Researcher: The binder covers a patch of strands and neighbouring loops on a MoaD/ThiS family protein from Xanthomonadaceae, extending along its C-terminal tail.

The target is: MDRKEDGAAASAPSLADVVVLIPSGLRRFTGQAGSVDVQAETVGQALRLISDQYPLLRTQMFAGDQQLRRFINVFLNSKDIRFLQQEQTPLRPQDVITILPAIAGG

The starting design, a helical minibinder of 81 residues, is: SEEEIEARIENLEEMIRAFGRRKREAFAEGRRLIRAARDDEEEFEDLKEQFRDMRRDWEKVERKFVRQYRREQRRLRRLLQ

Structure prediction before any mutation:
Amino acid sequence: MDRKEDGAAASAPSLADVVVLIPSGLRRFTGQAGSVDVQAETVGQALRLISDQYPLLRTQMFAGDQQLRRFINVFLNSKDIRFLQQEQTPLRPQDVITILPAIAGG
Amino acid sequence: SEEEIEARIENLEEMIRAFGRRKREAFAEGRRLIRAARDDEEEFEDLKEQFRDMRRDWEKVERKFVRQYRREQRRLRRLLQ
Repeated sequence: MDRKEDGAAASAPSLADVVVLIPSGLRRFTGQAGSVDVQAETVGQALRLISDQYPLLRTQMFAGDQQLRRFINVFLNSKDIRFLQQEQTPLRPQDVITILPAIAGG
Repeated sequence: SEEEIEARIENLEEMIRAFGRRKREAFAEGRRLIRAARDDEEEFEDLKEQFRDMRRDWEKVERKFVRQYRREQRRLRRLLQ
């Protein structure tokens, strides 16, 4: 019984076309865009892609080495990703990611 | 099946409740931060402004999610008829 090693590796998830909704409090960092279309495999990848496209947004959403700031709340199709797989949560086509910040203490 | 449909209706209701709980947590934390800053006029006013913006965003998104969930619940209930 022989298994192709490439077969096991080739079962990785595929890219999905999704939209990321930007709350009004963050739109000054995306040139007033209220949404950003991205192609990504996971929620974390989608967030990193928009932060690469909008460097000022990156500083609001991430600390240092791509660690999502604690006060940033992320929802996938209205579900809090803390109750899913966090940044590793897989995406499907036409998924909607919503970002909602809480206020940050000094 | 009817059991699957009923479970989906209840899951949508729980999603509404869960969003409301997370919103209340965020607002409560925000109010604590504002209260803790009350002796620093600049920080106090800044946090209050941030809180107003946060509240507006959360409430707007909540209305949107709840509308979507209620619409789907109505569709599912018609399938039980």

How do they meet?

Modeller: All structures and effects here come from computed models assessed at the interface, not from measurement. Binder F19, W58, V61 and F65 cover the strand surface formed by target N73, F75, T98 and L100. Binder L33, Q50, F51 and M54 surround target I103 in the tail, while binder D57 hydrogen-bonds to the target's S24–G25 loop. Each round starts from the best design so far, the parent.

Researcher: What does Q50M/F65L do, in the second helix?

Modeller: Predicted binding is reduced. Methionine keeps the contact with target I103, but leucine reaches only target S78, losing F75 and T98. That lost packing is a plausible cause, though this round cannot separate the mutations.

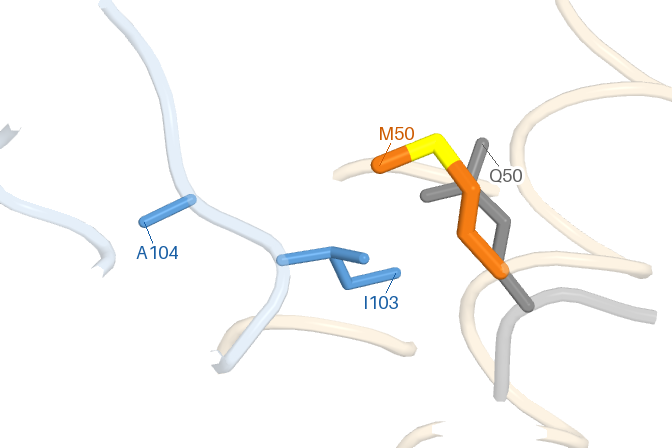
Q50M beside target I103 and A104, with the old side chain gray, the new one orange and target residues blue. In every panel, a dashed line is a polar contact in that particular model; some don't hold up in repeat predictions, and the text doesn't count them.

Researcher: And R22Y/F65N?

Modeller: Predicted affinity falls sharply, and the binder has no reliable placement. In the parent, R22 on the first helix hydrogen-bonds to target N73, and F65 covers the strands. What their replacements touch is uncertain.

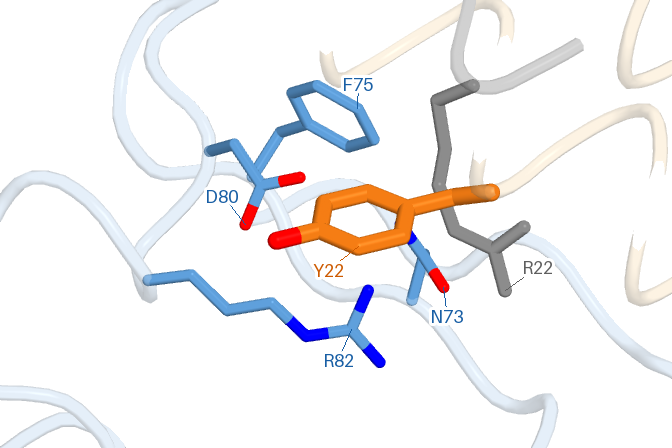
R22Y with target N73, F75, D80 and R82.

Researcher: What about R22Y/L47Y?

Modeller: The pair is computed to be unfavorable. Binder Y22 lies against target D80 and R82, removing a close pairing of positive charges but also the hydrogen bond to target N73. Binder Y47 gains packing on target I103 and G105. The lost bond may outweigh these gains.

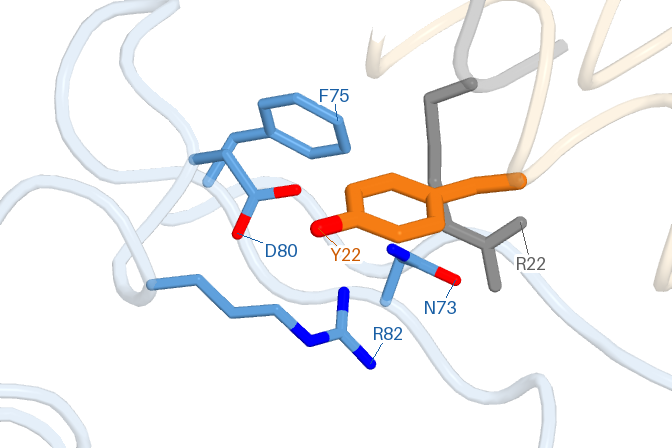
R22Y near target N73, F75, D80 and R82.

Researcher: How does F65S fare alone?

Modeller: It is predicted to diminish binding. Serine hydrogen-bonds to the backbone of target S78 but gives up the ring's packing. Elsewhere, binder E14 and M15 gain contact with target F83, and binder D57 stops packing against target S24. A small polar group seems a poor exchange for a broad nonpolar face.

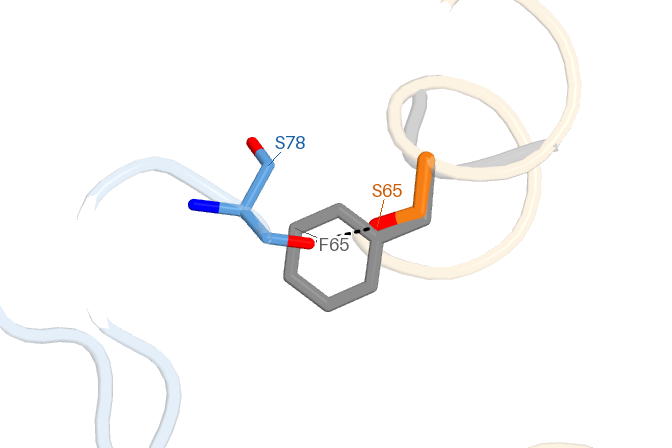
F65S beside target S78, with the old binder laid onto the new pose.

Researcher: What happens with E14R/E43R?

Modeller: Predicted binding is improved, and this becomes the parent. Binder position 14 has no persistent target contact before or after, while position 43 goes from grazing target G106 to grazing A104 and G105. Swapping two acids for arginines may help electrostatically, but the contacts do not explain the gain.

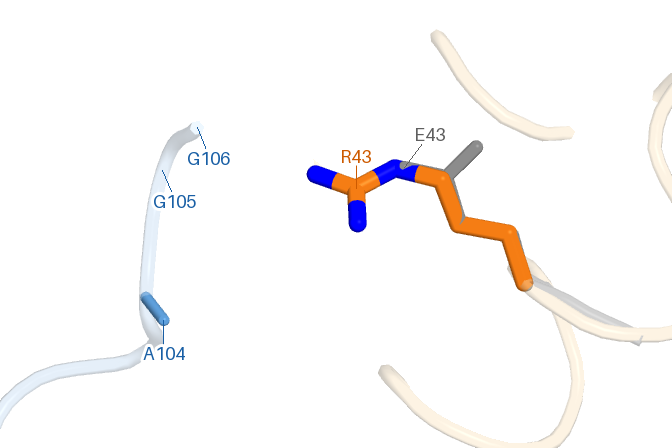
E43R near target A104, G105 and G106, with the old binder laid onto the new pose.

Researcher: What does F65Q do to this parent?

Modeller: It is predicted to be very harmful, leaving no dependable bound arrangement. Glutamine's flexible, polar side chain probably cannot replace the ring against target F75, S78 and T98.

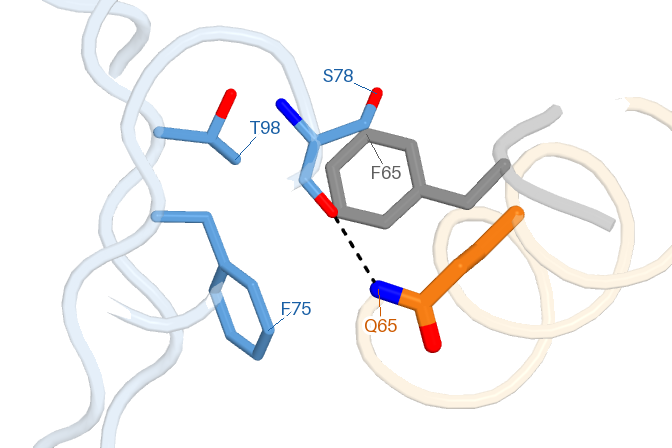
F65Q with target F75, S78 and T98.

Researcher: And R22H/D57V?

Modeller: Predicted binding is greatly reduced, again without a trustworthy pose. Binder D57 normally hydrogen-bonds to the side chain of target S24 and the backbone of S24 and G25, which valine's side chain cannot do. Histidine may also miss target N73, so either mutation could be responsible.

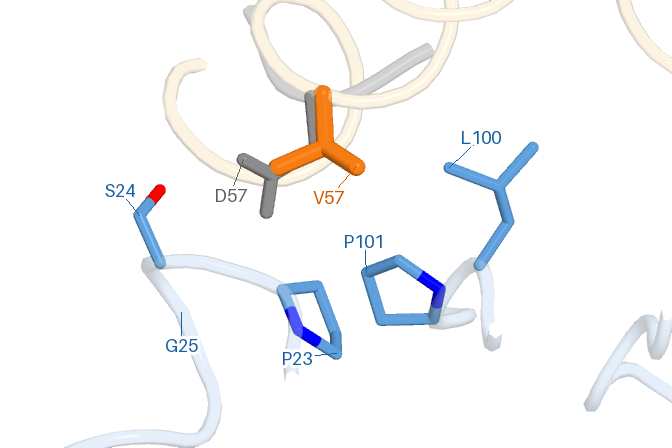
D57V near target P23, S24 and G25, with the variant laid onto the earlier design's pose.

Researcher: What about F65L by itself?

Modeller: Predicted affinity falls. Leucine again touches target S78 but loses F75 and T98, even as binder Q50 gains packing on target I103. Being hydrophobic is apparently not enough here without the ring's reach and shape.

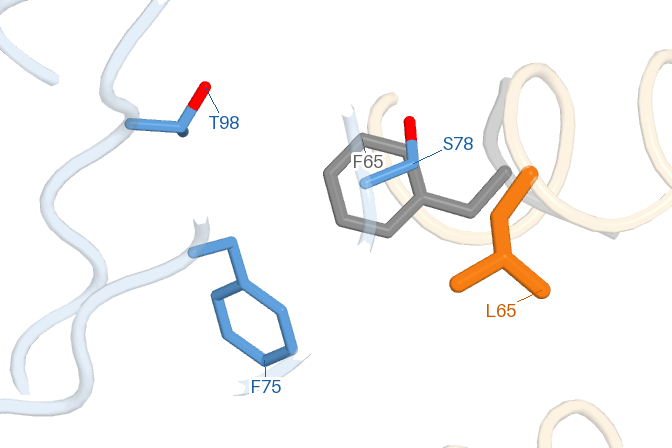
F65L beside target F75, S78 and T98.

Researcher: How does D53E/F65V compare with the parent?

Modeller: It is predicted to be harmful. Binder D53 only brushes target G25, whereas the longer glutamate rests against it and forms a salt bridge with target R28. Valine, however, loses target F75 and T98, which may mask any benefit.

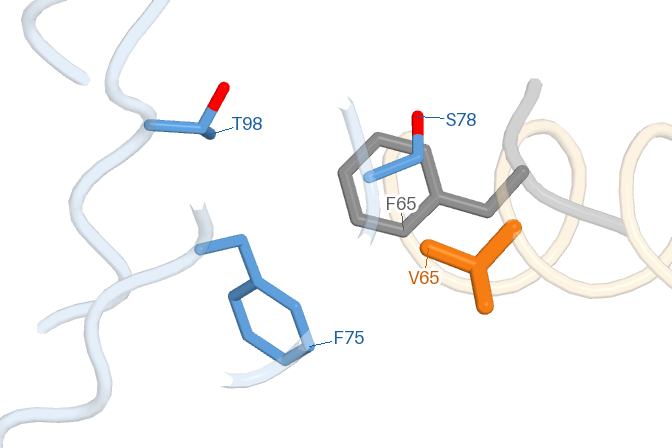
F65V with target F75, S78 and T98.

Researcher: And F19W/F65L?

Modeller: This is computed to be strongly unfavorable. Tryptophan retains target F75 and L100, while leucine keeps only F75. Binder M15, M54 and Y69 lose their packing on target K79, P101 and S78, respectively. Since F65L alone costs less, the bulkier tryptophan may unsettle an already weakened interface.

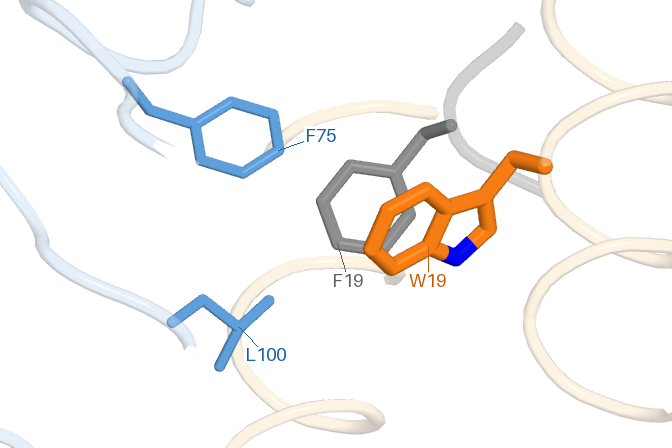
F19W beside target F75 and L100.

Researcher: What comes of Q50N/D57E?

Modeller: Predicted affinity falls steeply. The shorter N50 loses the hydrogen bond to the backbone of target A104 and only skims I103. Binder E57 touches target P23 and L100 and still bonds to S24, but loses the backbone bonds to S24 and G25. That loop may need aspartate's exact length, although the mutations are not separated.

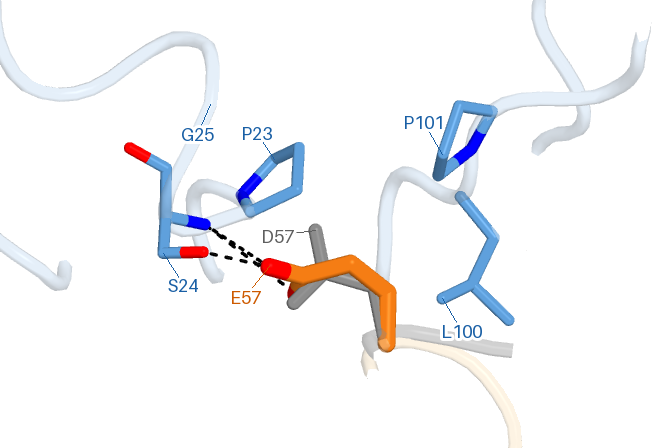
D57E with target P23, S24, G25, L100 and P101.

Researcher: What about E29R/Q50E?

Modeller: Predicted binding is essentially unchanged, so the parent stays. Binder R29 keeps the contact with target F71 and adds a hydrogen bond to the backbone of I103. Binder E50 trades the bond to target A104 for packing on I103. Gain and loss may cancel.

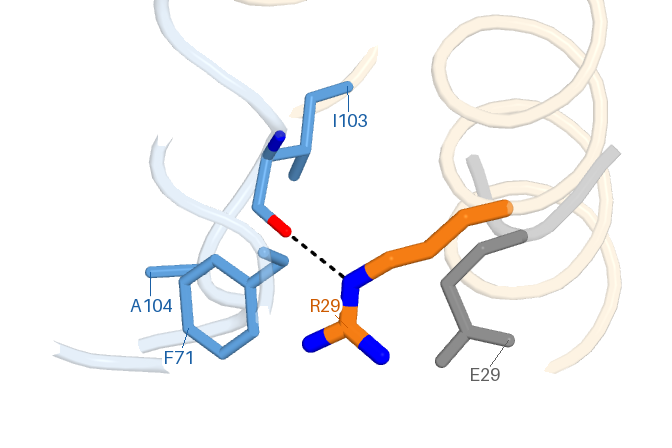
E29R near target F71, I103 and A104.

Researcher: What does A18L do, in the first helix?

Modeller: It is predicted to be harmless but brings no clear gain, and is not kept. Leucine touches target F83, as alanine already does, while binder R22 loses its hydrogen bond to target N73.

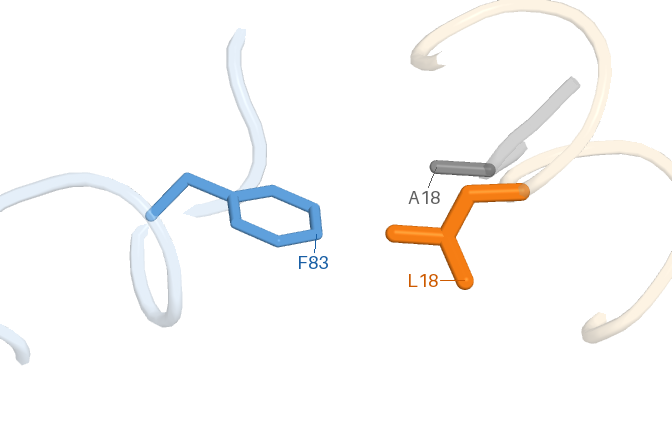
A18L beside target F83.

Researcher: And A18F?

Modeller: This mutation is predicted to boost binding and is carried forward. The ring extends the contact from target F83 to D80 and R82, probably covering surface that alanine and leucine miss. Binder M15 also gains target F83, binder E25 gains target F71, and binder R22 bonds to the backbone of target R70, though binder V61 loses target T98.

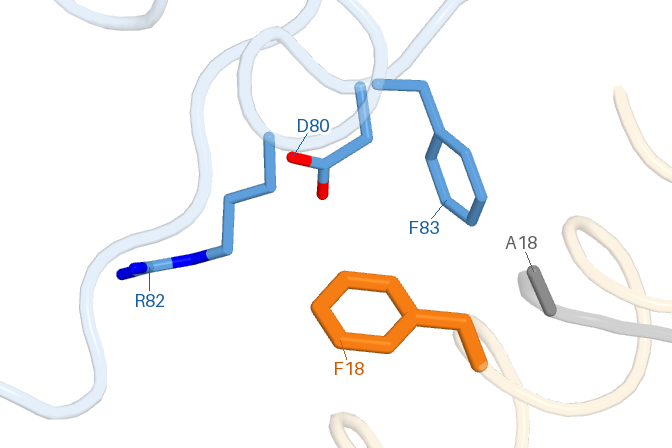
A18F with target D80, R82 and F83.

Researcher: How does W58Y/R67G fare?

Modeller: Predicted affinity rises, and both mutations join the parent. Tyrosine stays against target L100 and hydrogen-bonds to N73, whereas tryptophan bonds to the backbone of target P101. Binder Q50 bonds to the backbone of target A104, and binder V61 and F65 gain target F75 and T98, respectively. Binder position 67 has no lasting target contact either way, so tyrosine is a tempting explanation, but its effect is not isolated.

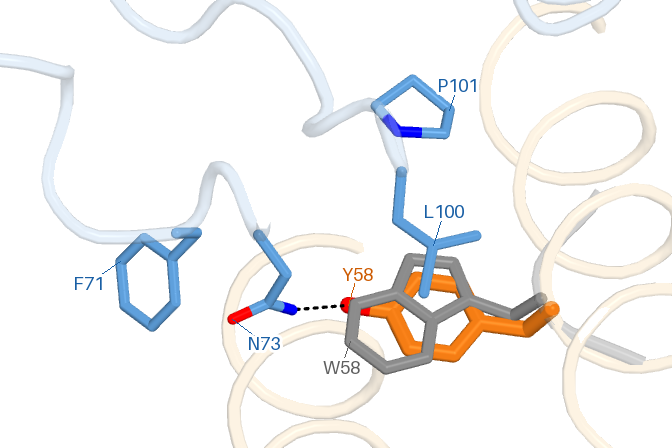
W58Y among target F71, N73, L100 and P101.

Researcher: What happens with E25T/Y58L?

Modeller: Predicted binding is much reduced. Threonine still touches target F71, and leucine still touches target L100, but the hydrogen bond to N73 is gone. Binder D57 and F65 also lose packing on target S24 and T98, respectively. Losing tyrosine's ring and hydroxyl is a plausible cause, though E25T may contribute.

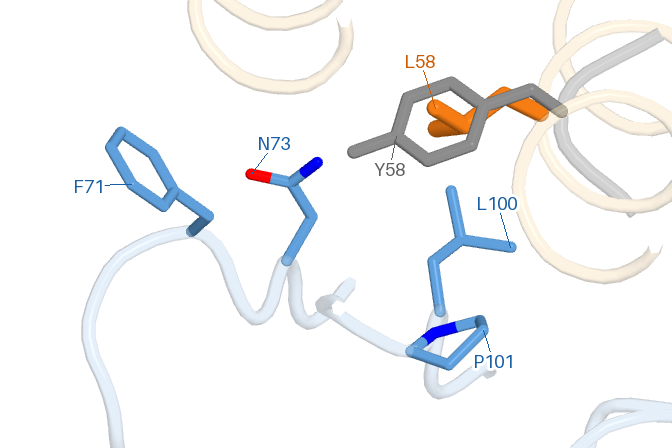
Y58L among target F71, N73, L100 and P101.

Researcher: And F51L/Q68N?

Modeller: The pair leaves predicted binding about unchanged and is not adopted. Leucine preserves the packing on target I103. Binder N68 loses glutamine's hydrogen bond to target S78, while binder R22 gains one to the backbone of target I72.

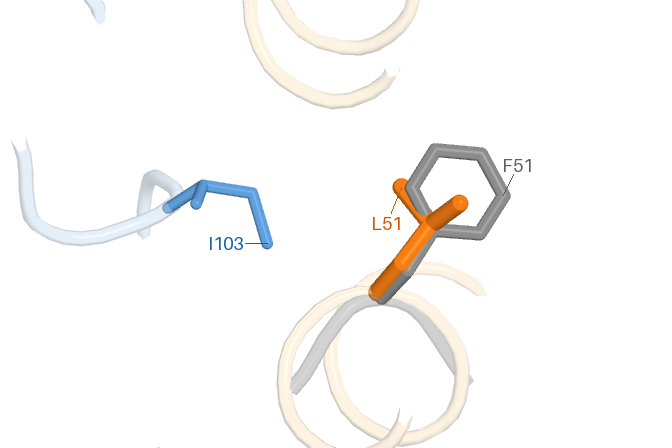
F51L beside target I103.

Researcher: Which design is best overall?

Modeller: The one carrying E14R/A18F/E43R/W58Y/R67G. Its predicted binding is greatly improved over the start, and its interface is modelled with confidence.

Its sequence is: SEEEIEARIENLERMIRFFGRRKREAFAEGRRLIRAARDDEERFEDLKEQFRDMRRDYEKVERKFVGQYRREQRRLRRLLQ

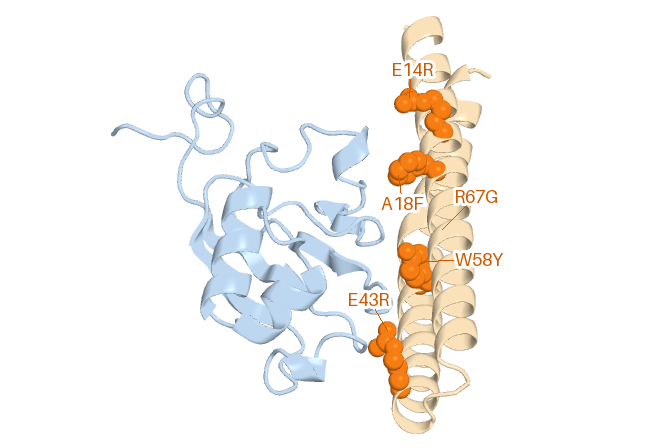
The whole final complex, with the target pale blue, the binder pale orange and side chains that differ from the start as orange spheres.

Researcher: What does this target want from a binder?

Modeller: The predictions favor aromatic rings over the strands and beside them: binder F65 on target F75, S78 and T98, binder F19 on target F75 and L100, and binder F18 on target R82 and F83. They also favor well-placed hydrogen bonds, from binder D57 to the target's S24–G25 loop and from binder R22 and Y58 to target N73, although that evidence comes from paired mutations. Nonpolar side chains surround target I103, with some apparent latitude at binder position 51. Arginines at binder positions 14 and 43 are favored as a pair, for unclear reasons.

The clearest thing to avoid is a polar or smaller aliphatic residue at binder position 65. The predictions also disfavor combinations that enlarge binder F19 to tryptophan, replace R22, put leucine at position 58, or change D57, even to glutamate.